# Fitting a minibinder to a GNAT acetyltransferase

The surface this binder covers has two neighbouring parts. One is a loop running into a helix, where proline, alanine and methionine offer nonpolar surface beside an arginine. The other is a turn between two strands, with an arginine of its own and exposed backbone. Both belong to an N-acetylglutamate synthase-like GNAT family acetyltransferase from Actinomycetes.

Target sequence: MDDEGDTAAVNEIILRAAEPGEADALTALTRRSKAYWGYPQAMLDRWAEMLTISSATIRDGRVVVAERDGVLAGYYHISGEPPHGELADLFLEPEVIGTGLGRKLWEHAVESACSAGFHTLTLESDPHAEAFYLRMGAERVGEREVAPGRWLPILRATVNMPAS

The starting binder, a helical protein of 65 residues: MSDKEFLEDFLESLDFYEKMMEEDFDEEKRKRFREGVKELKKAKSEKEKLRIARRIFDEMLEDEQ

A script picks the changes, and each variant is built on and compared with the working design, the best one so far. No experiment backs these structures or binding outcomes; all are computed predictions.

## 1. p.Met1His and p.Phe16Met

Bearing p.Met1His and p.Phe16Met, the binder is predicted to bind far less strongly. In the starting design, its Met1 rests against target Gln41 and Ala42, while Phe16, on its first helix, covers target Gly38, Tyr39, Pro40 and Met43. Flexible methionine may be a poor substitute for that flat ring, but the variant cannot be placed reliably, so its contacts are unknown.

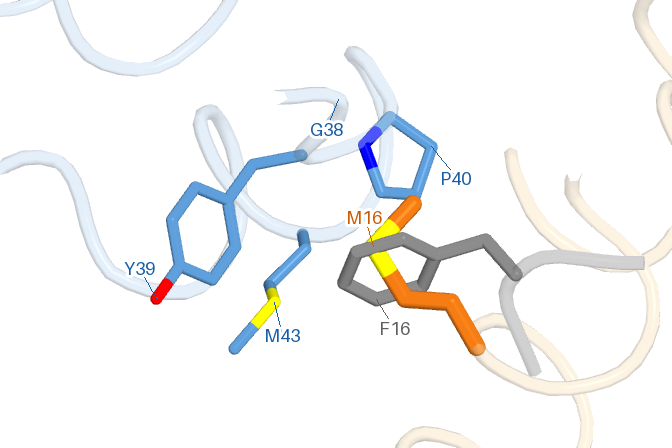
The p.Phe16Met change, with the old side chain gray, the new one orange, and target Gly38, Tyr39, Pro40 and Met43 blue. These views use one predicted model apiece and draw its polar contacts as dashes; the text goes by what most predictions agree on, which may be fewer bonds.

## 2. p.Phe16Leu and p.Leu61Arg

With p.Phe16Leu and p.Leu61Arg, predicted binding weakens sharply, and no dependable pose emerges. Leu61, on the binder's third helix, normally lies against target Met43 and Arg46. Arginine there could bring like charges together, just as the binder loses its ring at position 16.

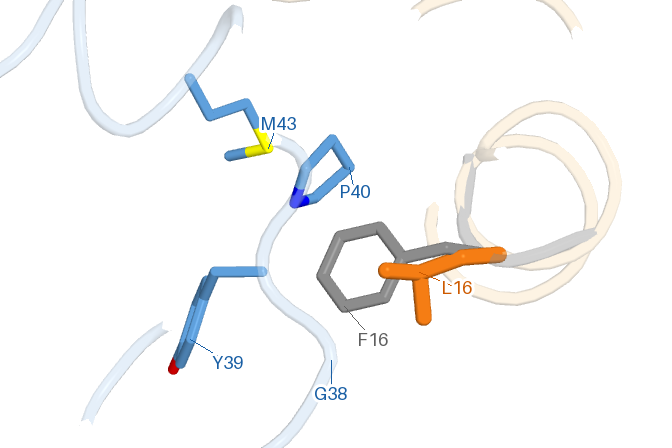
The p.Phe16Leu change, laid onto the earlier pose beside target Gly38, Tyr39, Pro40 and Met43.

## 3. p.Ser13Asn and p.Asp63Gly

The variant with p.Ser13Asn and p.Asp63Gly behaves as an improved binder in the prediction and becomes the working design. On the first helix, Asn13 touches target Pro40 as serine did. In the binder's tail, Asp63 leaned on target Pro148, whereas Gly63 only grazes that region. Glycine may let the tail relax, but the contacts do not explain the gain: hydrogen bonds to the backbone of target Gln41 and Gly149 actually disappear.

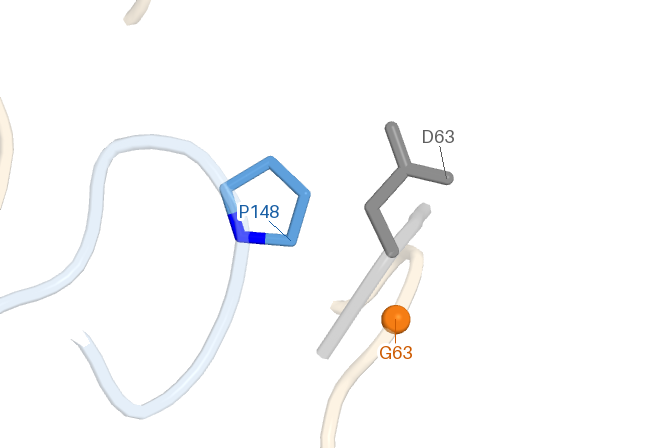
The p.Asp63Gly change beside target Pro148.

## 4. p.Asp9Tyr and p.Asp58Asn

If p.Asp9Tyr and p.Asp58Asn are made, the binder is expected to bind much worse. Its Asp9 accepts a hydrogen bond from the backbone of target Ala42, and its Asp58 forms a salt bridge with target Arg46. The variant removes both negative charges and has no trustworthy pose; either loss could matter.

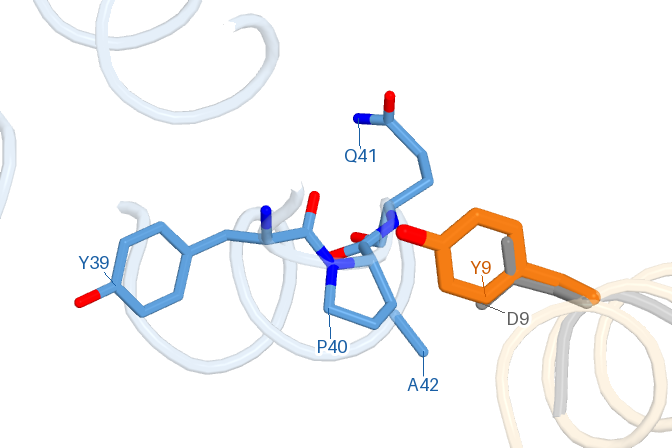
The p.Asp9Tyr change, overlaid on the earlier pose near target Tyr39 through Ala42.

## 5. p.Phe16Val and p.Glu64Gly

Together, p.Phe16Val and p.Glu64Gly greatly weaken predicted binding. Of the target patch that phenylalanine covered, valine reaches only Pro40. The binder's Glu64 lay against target Trp47, Ala147 and Arg150, pairing with the arginine's charge, while glycine makes no lasting contact. Both parts of the site lose coverage.

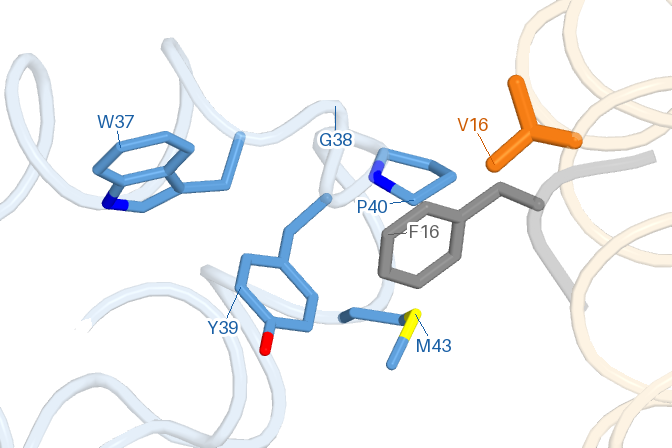
The p.Phe16Val change with target Trp37 through Pro40 and Met43.

## 6. p.Asp24Asn and p.Asp58Leu

Carrying p.Asp24Asn and p.Asp58Leu, the binder is modelled as binding far less strongly, and its placement is uncertain. Its Asp24, ending the first helix, shares a backbone hydrogen bond with target Trp151, which asparagine could in principle keep. Leucine at binder position 58, however, cannot form the salt bridge to target Arg46.

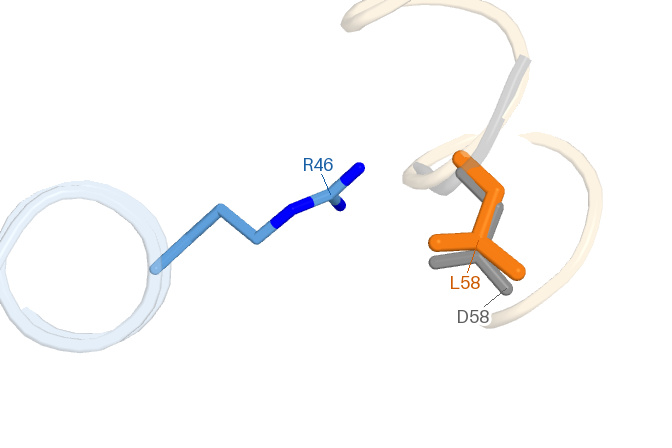
The p.Asp58Leu change, laid onto the earlier pose beside target Arg46.

## 7. p.Phe6Tyr and p.Asp26Asn

With p.Phe6Tyr and p.Asp26Asn, computed binding falls steeply. The binder's Phe6 sits on target Ala42, and its loop residue Asp26 bonds to target Gly149, backbone to backbone. Both changes look conservative, and with no reliable pose for the variant, the size of the loss goes unexplained.

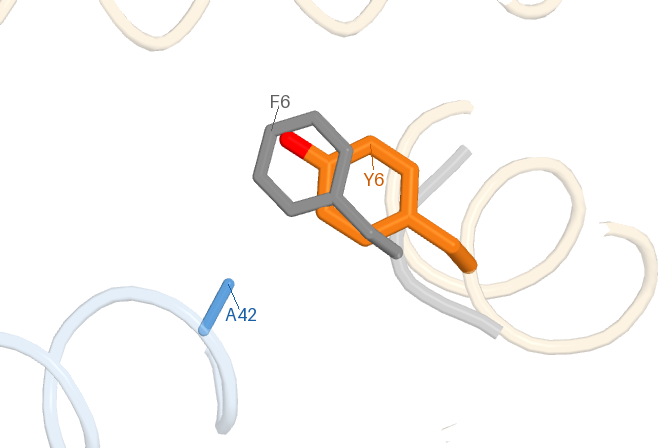
The p.Phe6Tyr change beside target Ala42.

## 8. p.Phe25Tyr and p.Gln65Arg

The variant with p.Phe25Tyr and p.Gln65Arg is a better predicted binder, and both changes carry forward. The ring at binder loop position 25 shifts from target Gly149 to Ala147 while staying against Arg150. Its neighbours Asp24 and Asp26 gain backbone hydrogen bonds to target Arg150 and Pro148, respectively. The binder's new Arg65 bonds to the backbone of target Val146, which glutamine only brushed. Better backbone pairing may outweigh Arg65's nearness to target Arg144 and the loss of the salt bridge to target Arg46.

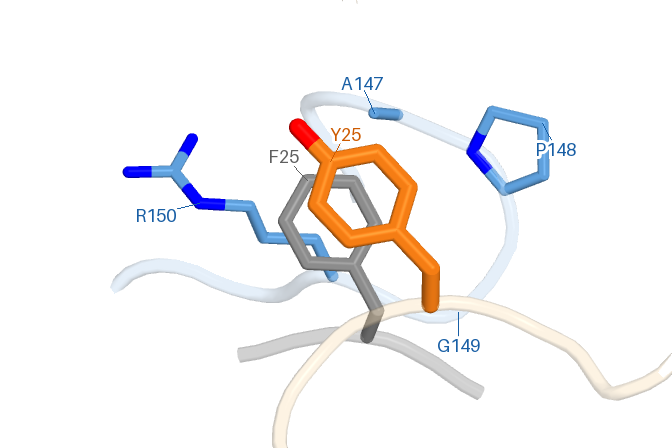
The p.Phe25Tyr change with target Ala147 through Arg150.

## 9. p.Met1Leu and p.Phe6Gly

If p.Met1Leu and p.Phe6Gly are introduced, the prediction is for far worse binding, with no settled pose. Both original side chains touch target Ala42. Leucine stays nonpolar, but glycine removes a whole ring and may also loosen the binder's first helix.

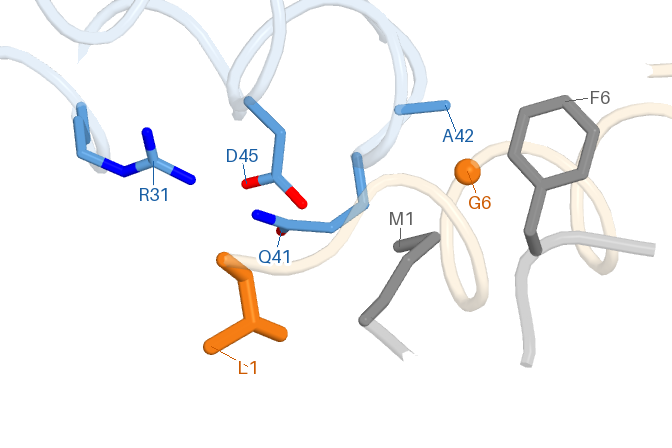
The p.Met1Leu and p.Phe6Gly changes, overlaid on the earlier pose near target Arg31, Gln41, Ala42 and Asp45.

## 10. p.Asp9His and p.Glu64Trp

Combining p.Asp9His and p.Glu64Trp severely weakens modelled binding and leaves the complex ill defined. Rings replace the binder's acids that bond to the backbone of target Ala42 and pair with target Arg150. Both sites plausibly prefer a negative charge.

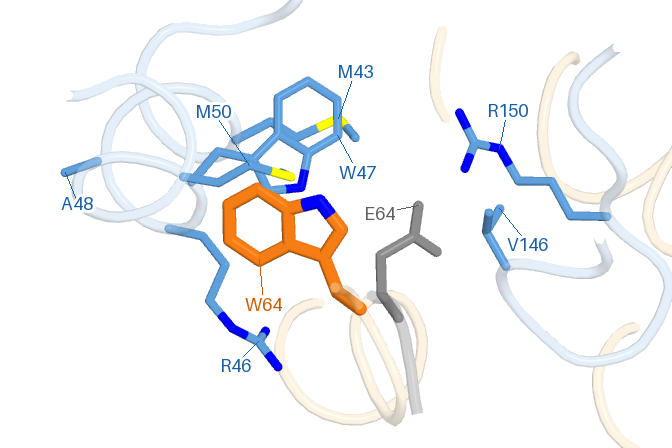
The p.Glu64Trp change, laid onto the earlier pose among target residues including Arg46, Trp47 and Arg150.

## 11. p.Asp9Ile and p.Tyr25Thr

Bearing p.Asp9Ile and p.Tyr25Thr, the binder is expected to bind much less strongly. Isoleucine's side chain cannot accept the hydrogen bond from target Ala42, and threonine is probably too short to span target Ala147 and Arg150. No convincing pose is available to check either idea.

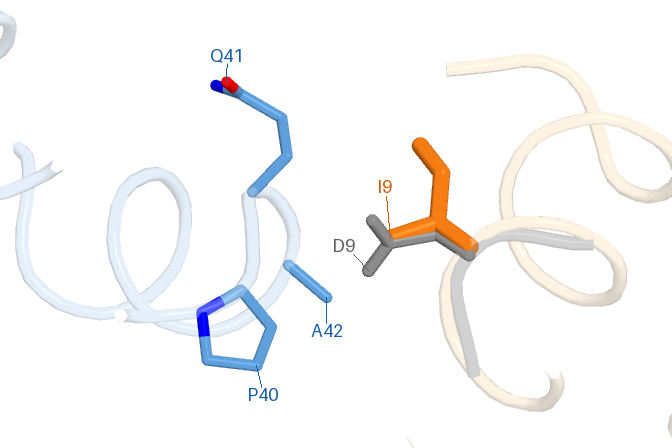
The p.Asp9Ile change, overlaid on the earlier pose near target Pro40, Gln41 and Ala42.

## 12. p.Phe6Leu and p.Phe16Tyr

With p.Phe6Leu and p.Phe16Tyr, predicted binding weakens greatly. The binder's Leu6 hardly reaches target Ala42, and its Tyr16 keeps target Pro40 and Met43 but loses Gly38 and Tyr39. Farther along, binder Asp24 lets go of target Arg150, suggesting that the helix has shifted.

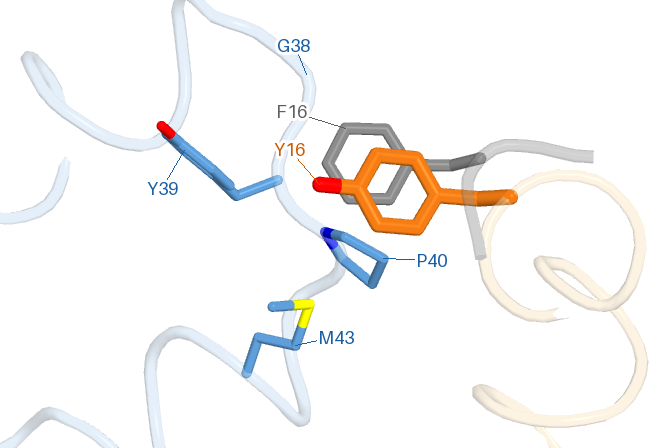
The p.Phe16Tyr change with target Gly38, Tyr39, Pro40 and Met43.

## 13. p.Phe16Tyr and p.Asp24Asn

The variant with p.Phe16Tyr and p.Asp24Asn comes out as a weaker predicted binder. This time the tyrosine keeps all of phenylalanine's contacts, but binder Asn24 only skims target Gly149 and Arg150, and binder Asp26 leaves target Pro148. The loss is milder than in variant 12, which suggests that, alongside this tyrosine, p.Phe6Leu costs more than p.Asp24Asn.

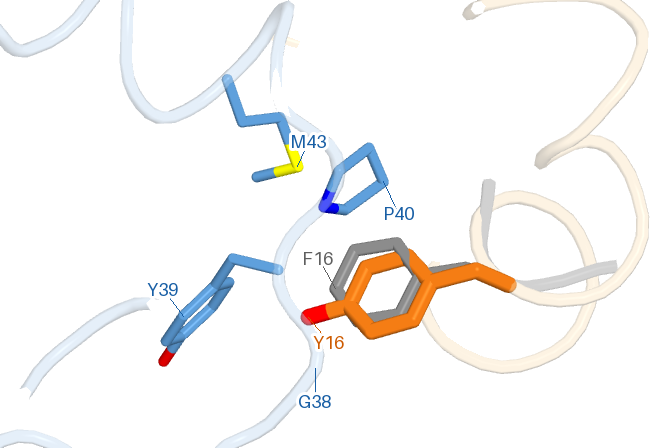
The p.Phe16Tyr change in this variant, beside target Gly38, Tyr39, Pro40 and Met43.

## 14. p.Asp9Glu and p.Asp24Gln

If p.Asp9Glu and p.Asp24Gln are made, the binder is predicted to bind better, so this becomes the working design. Each side chain grows by one carbon. The binder's Glu9 bonds to the backbone of target Gln41 as well as Ala42, at the start of a helix, where free amide groups suit a carboxylate. Its Gln24 reaches target Pro127 and Leu152, hydrogen-bonds to Arg150, and moves its backbone pairing from Arg150 to Trp151. Nearby, binder Met20 meets target Trp47. Extra reach plausibly helps, though neither change is tested alone.

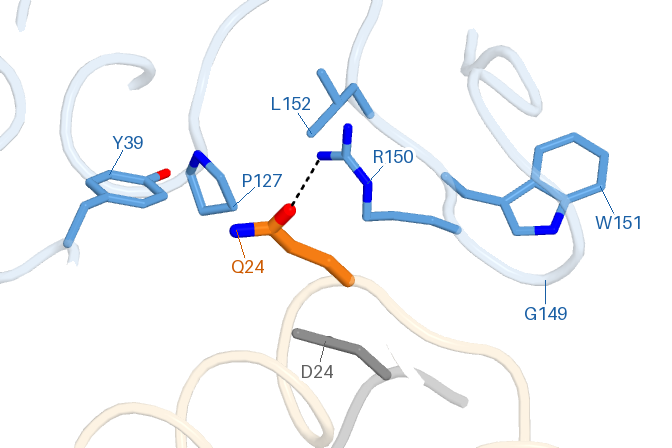
The p.Asp24Gln change among target Tyr39, Pro127 and Gly149 through Leu152.

## 15. p.Glu9Val and p.Leu61Trp

The pair p.Glu9Val and p.Leu61Trp sharply reduces computed binding, leaving no credible pose. Valine cannot make glutamate's hydrogen bonds to the target helix, and tryptophan may be too bulky for leucine's place against target Met43 and Arg46.

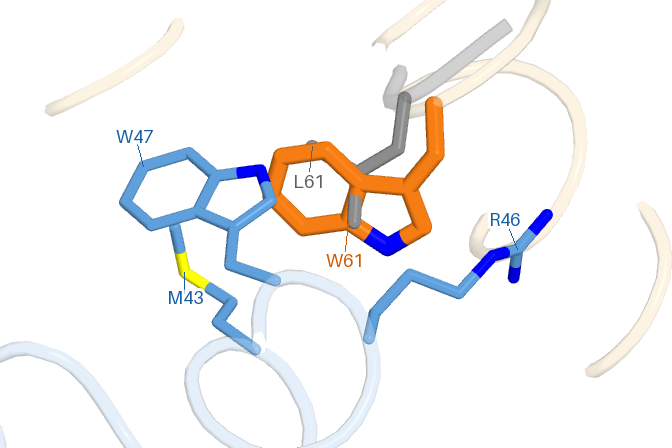
The p.Leu61Trp change with target Met43, Arg46 and Trp47.

## 16. p.Phe16Gly and p.Arg65Glu

Carrying p.Phe16Gly and p.Arg65Glu, the binder is predicted to bind less strongly. Its Gly16 gives up target Gly38, Tyr39 and Pro40, while its last residue makes only glancing contact before and after. Binder Gln24 gains a hydrogen bond to target Tyr39, which may cushion the loss of the ring.

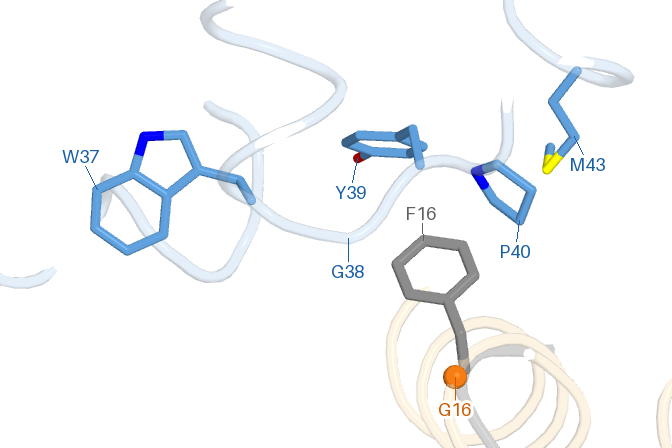
The p.Phe16Gly change with target Trp37 through Pro40 and Met43.

## 17. p.Glu9Trp and p.Phe57Tyr

With p.Glu9Trp and p.Phe57Tyr, modelled binding drops a long way, and the binder's position is unresolved. Tryptophan removes the carboxylate that caps the target helix. Phe57, on the binder's third helix, rests on target Ala42 and Met43, where an added hydroxyl might lack a partner.

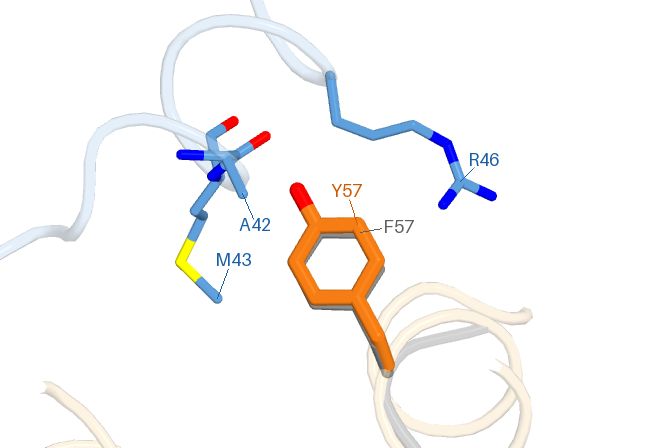
The p.Phe57Tyr change, laid onto the earlier pose near target Ala42, Met43 and Arg46.

## What the predictions favor

The best design is variant 14, predicted to bind far better than the start and with a confidently modelled interface. It carries p.Asp9Glu, p.Ser13Asn, p.Asp24Gln, p.Phe25Tyr, p.Asp63Gly and p.Gln65Arg.

Final sequence: MSDKEFLEEFLENLDFYEKMMEEQYDEEKRKRFREGVKELKKAKSEKEKLRIARRIFDEMLEGER

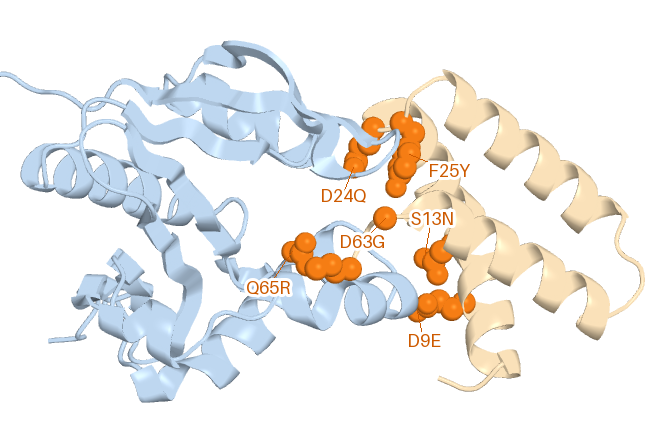
The final complex, with the target pale blue, the binder pale orange, and side chains that differ from the start as orange spheres.

Because the changes come in pairs, lessons about single positions are inferences. Along the target's loop and helix, the predictions favor nonpolar cover from binder Phe6, Phe16, Met20, Phe57 and Leu61, with an acid at position 9 to cap the target helix. Binder Asp58 and Glu64 complement target Arg46 and Arg150. At the target's turn, the favored binder has glutamine at 24, an aromatic ring at 25, and backbone at 24 and 26 placed for hydrogen bonding. Its positions 13, 63 and 65 accept change.

The predictions argue against removing the acids at binder positions 9, 58 and 64, putting charge or bulk at 61, and replacing the phenylalanines at 6, 16 or 57, even with something as similar as tyrosine.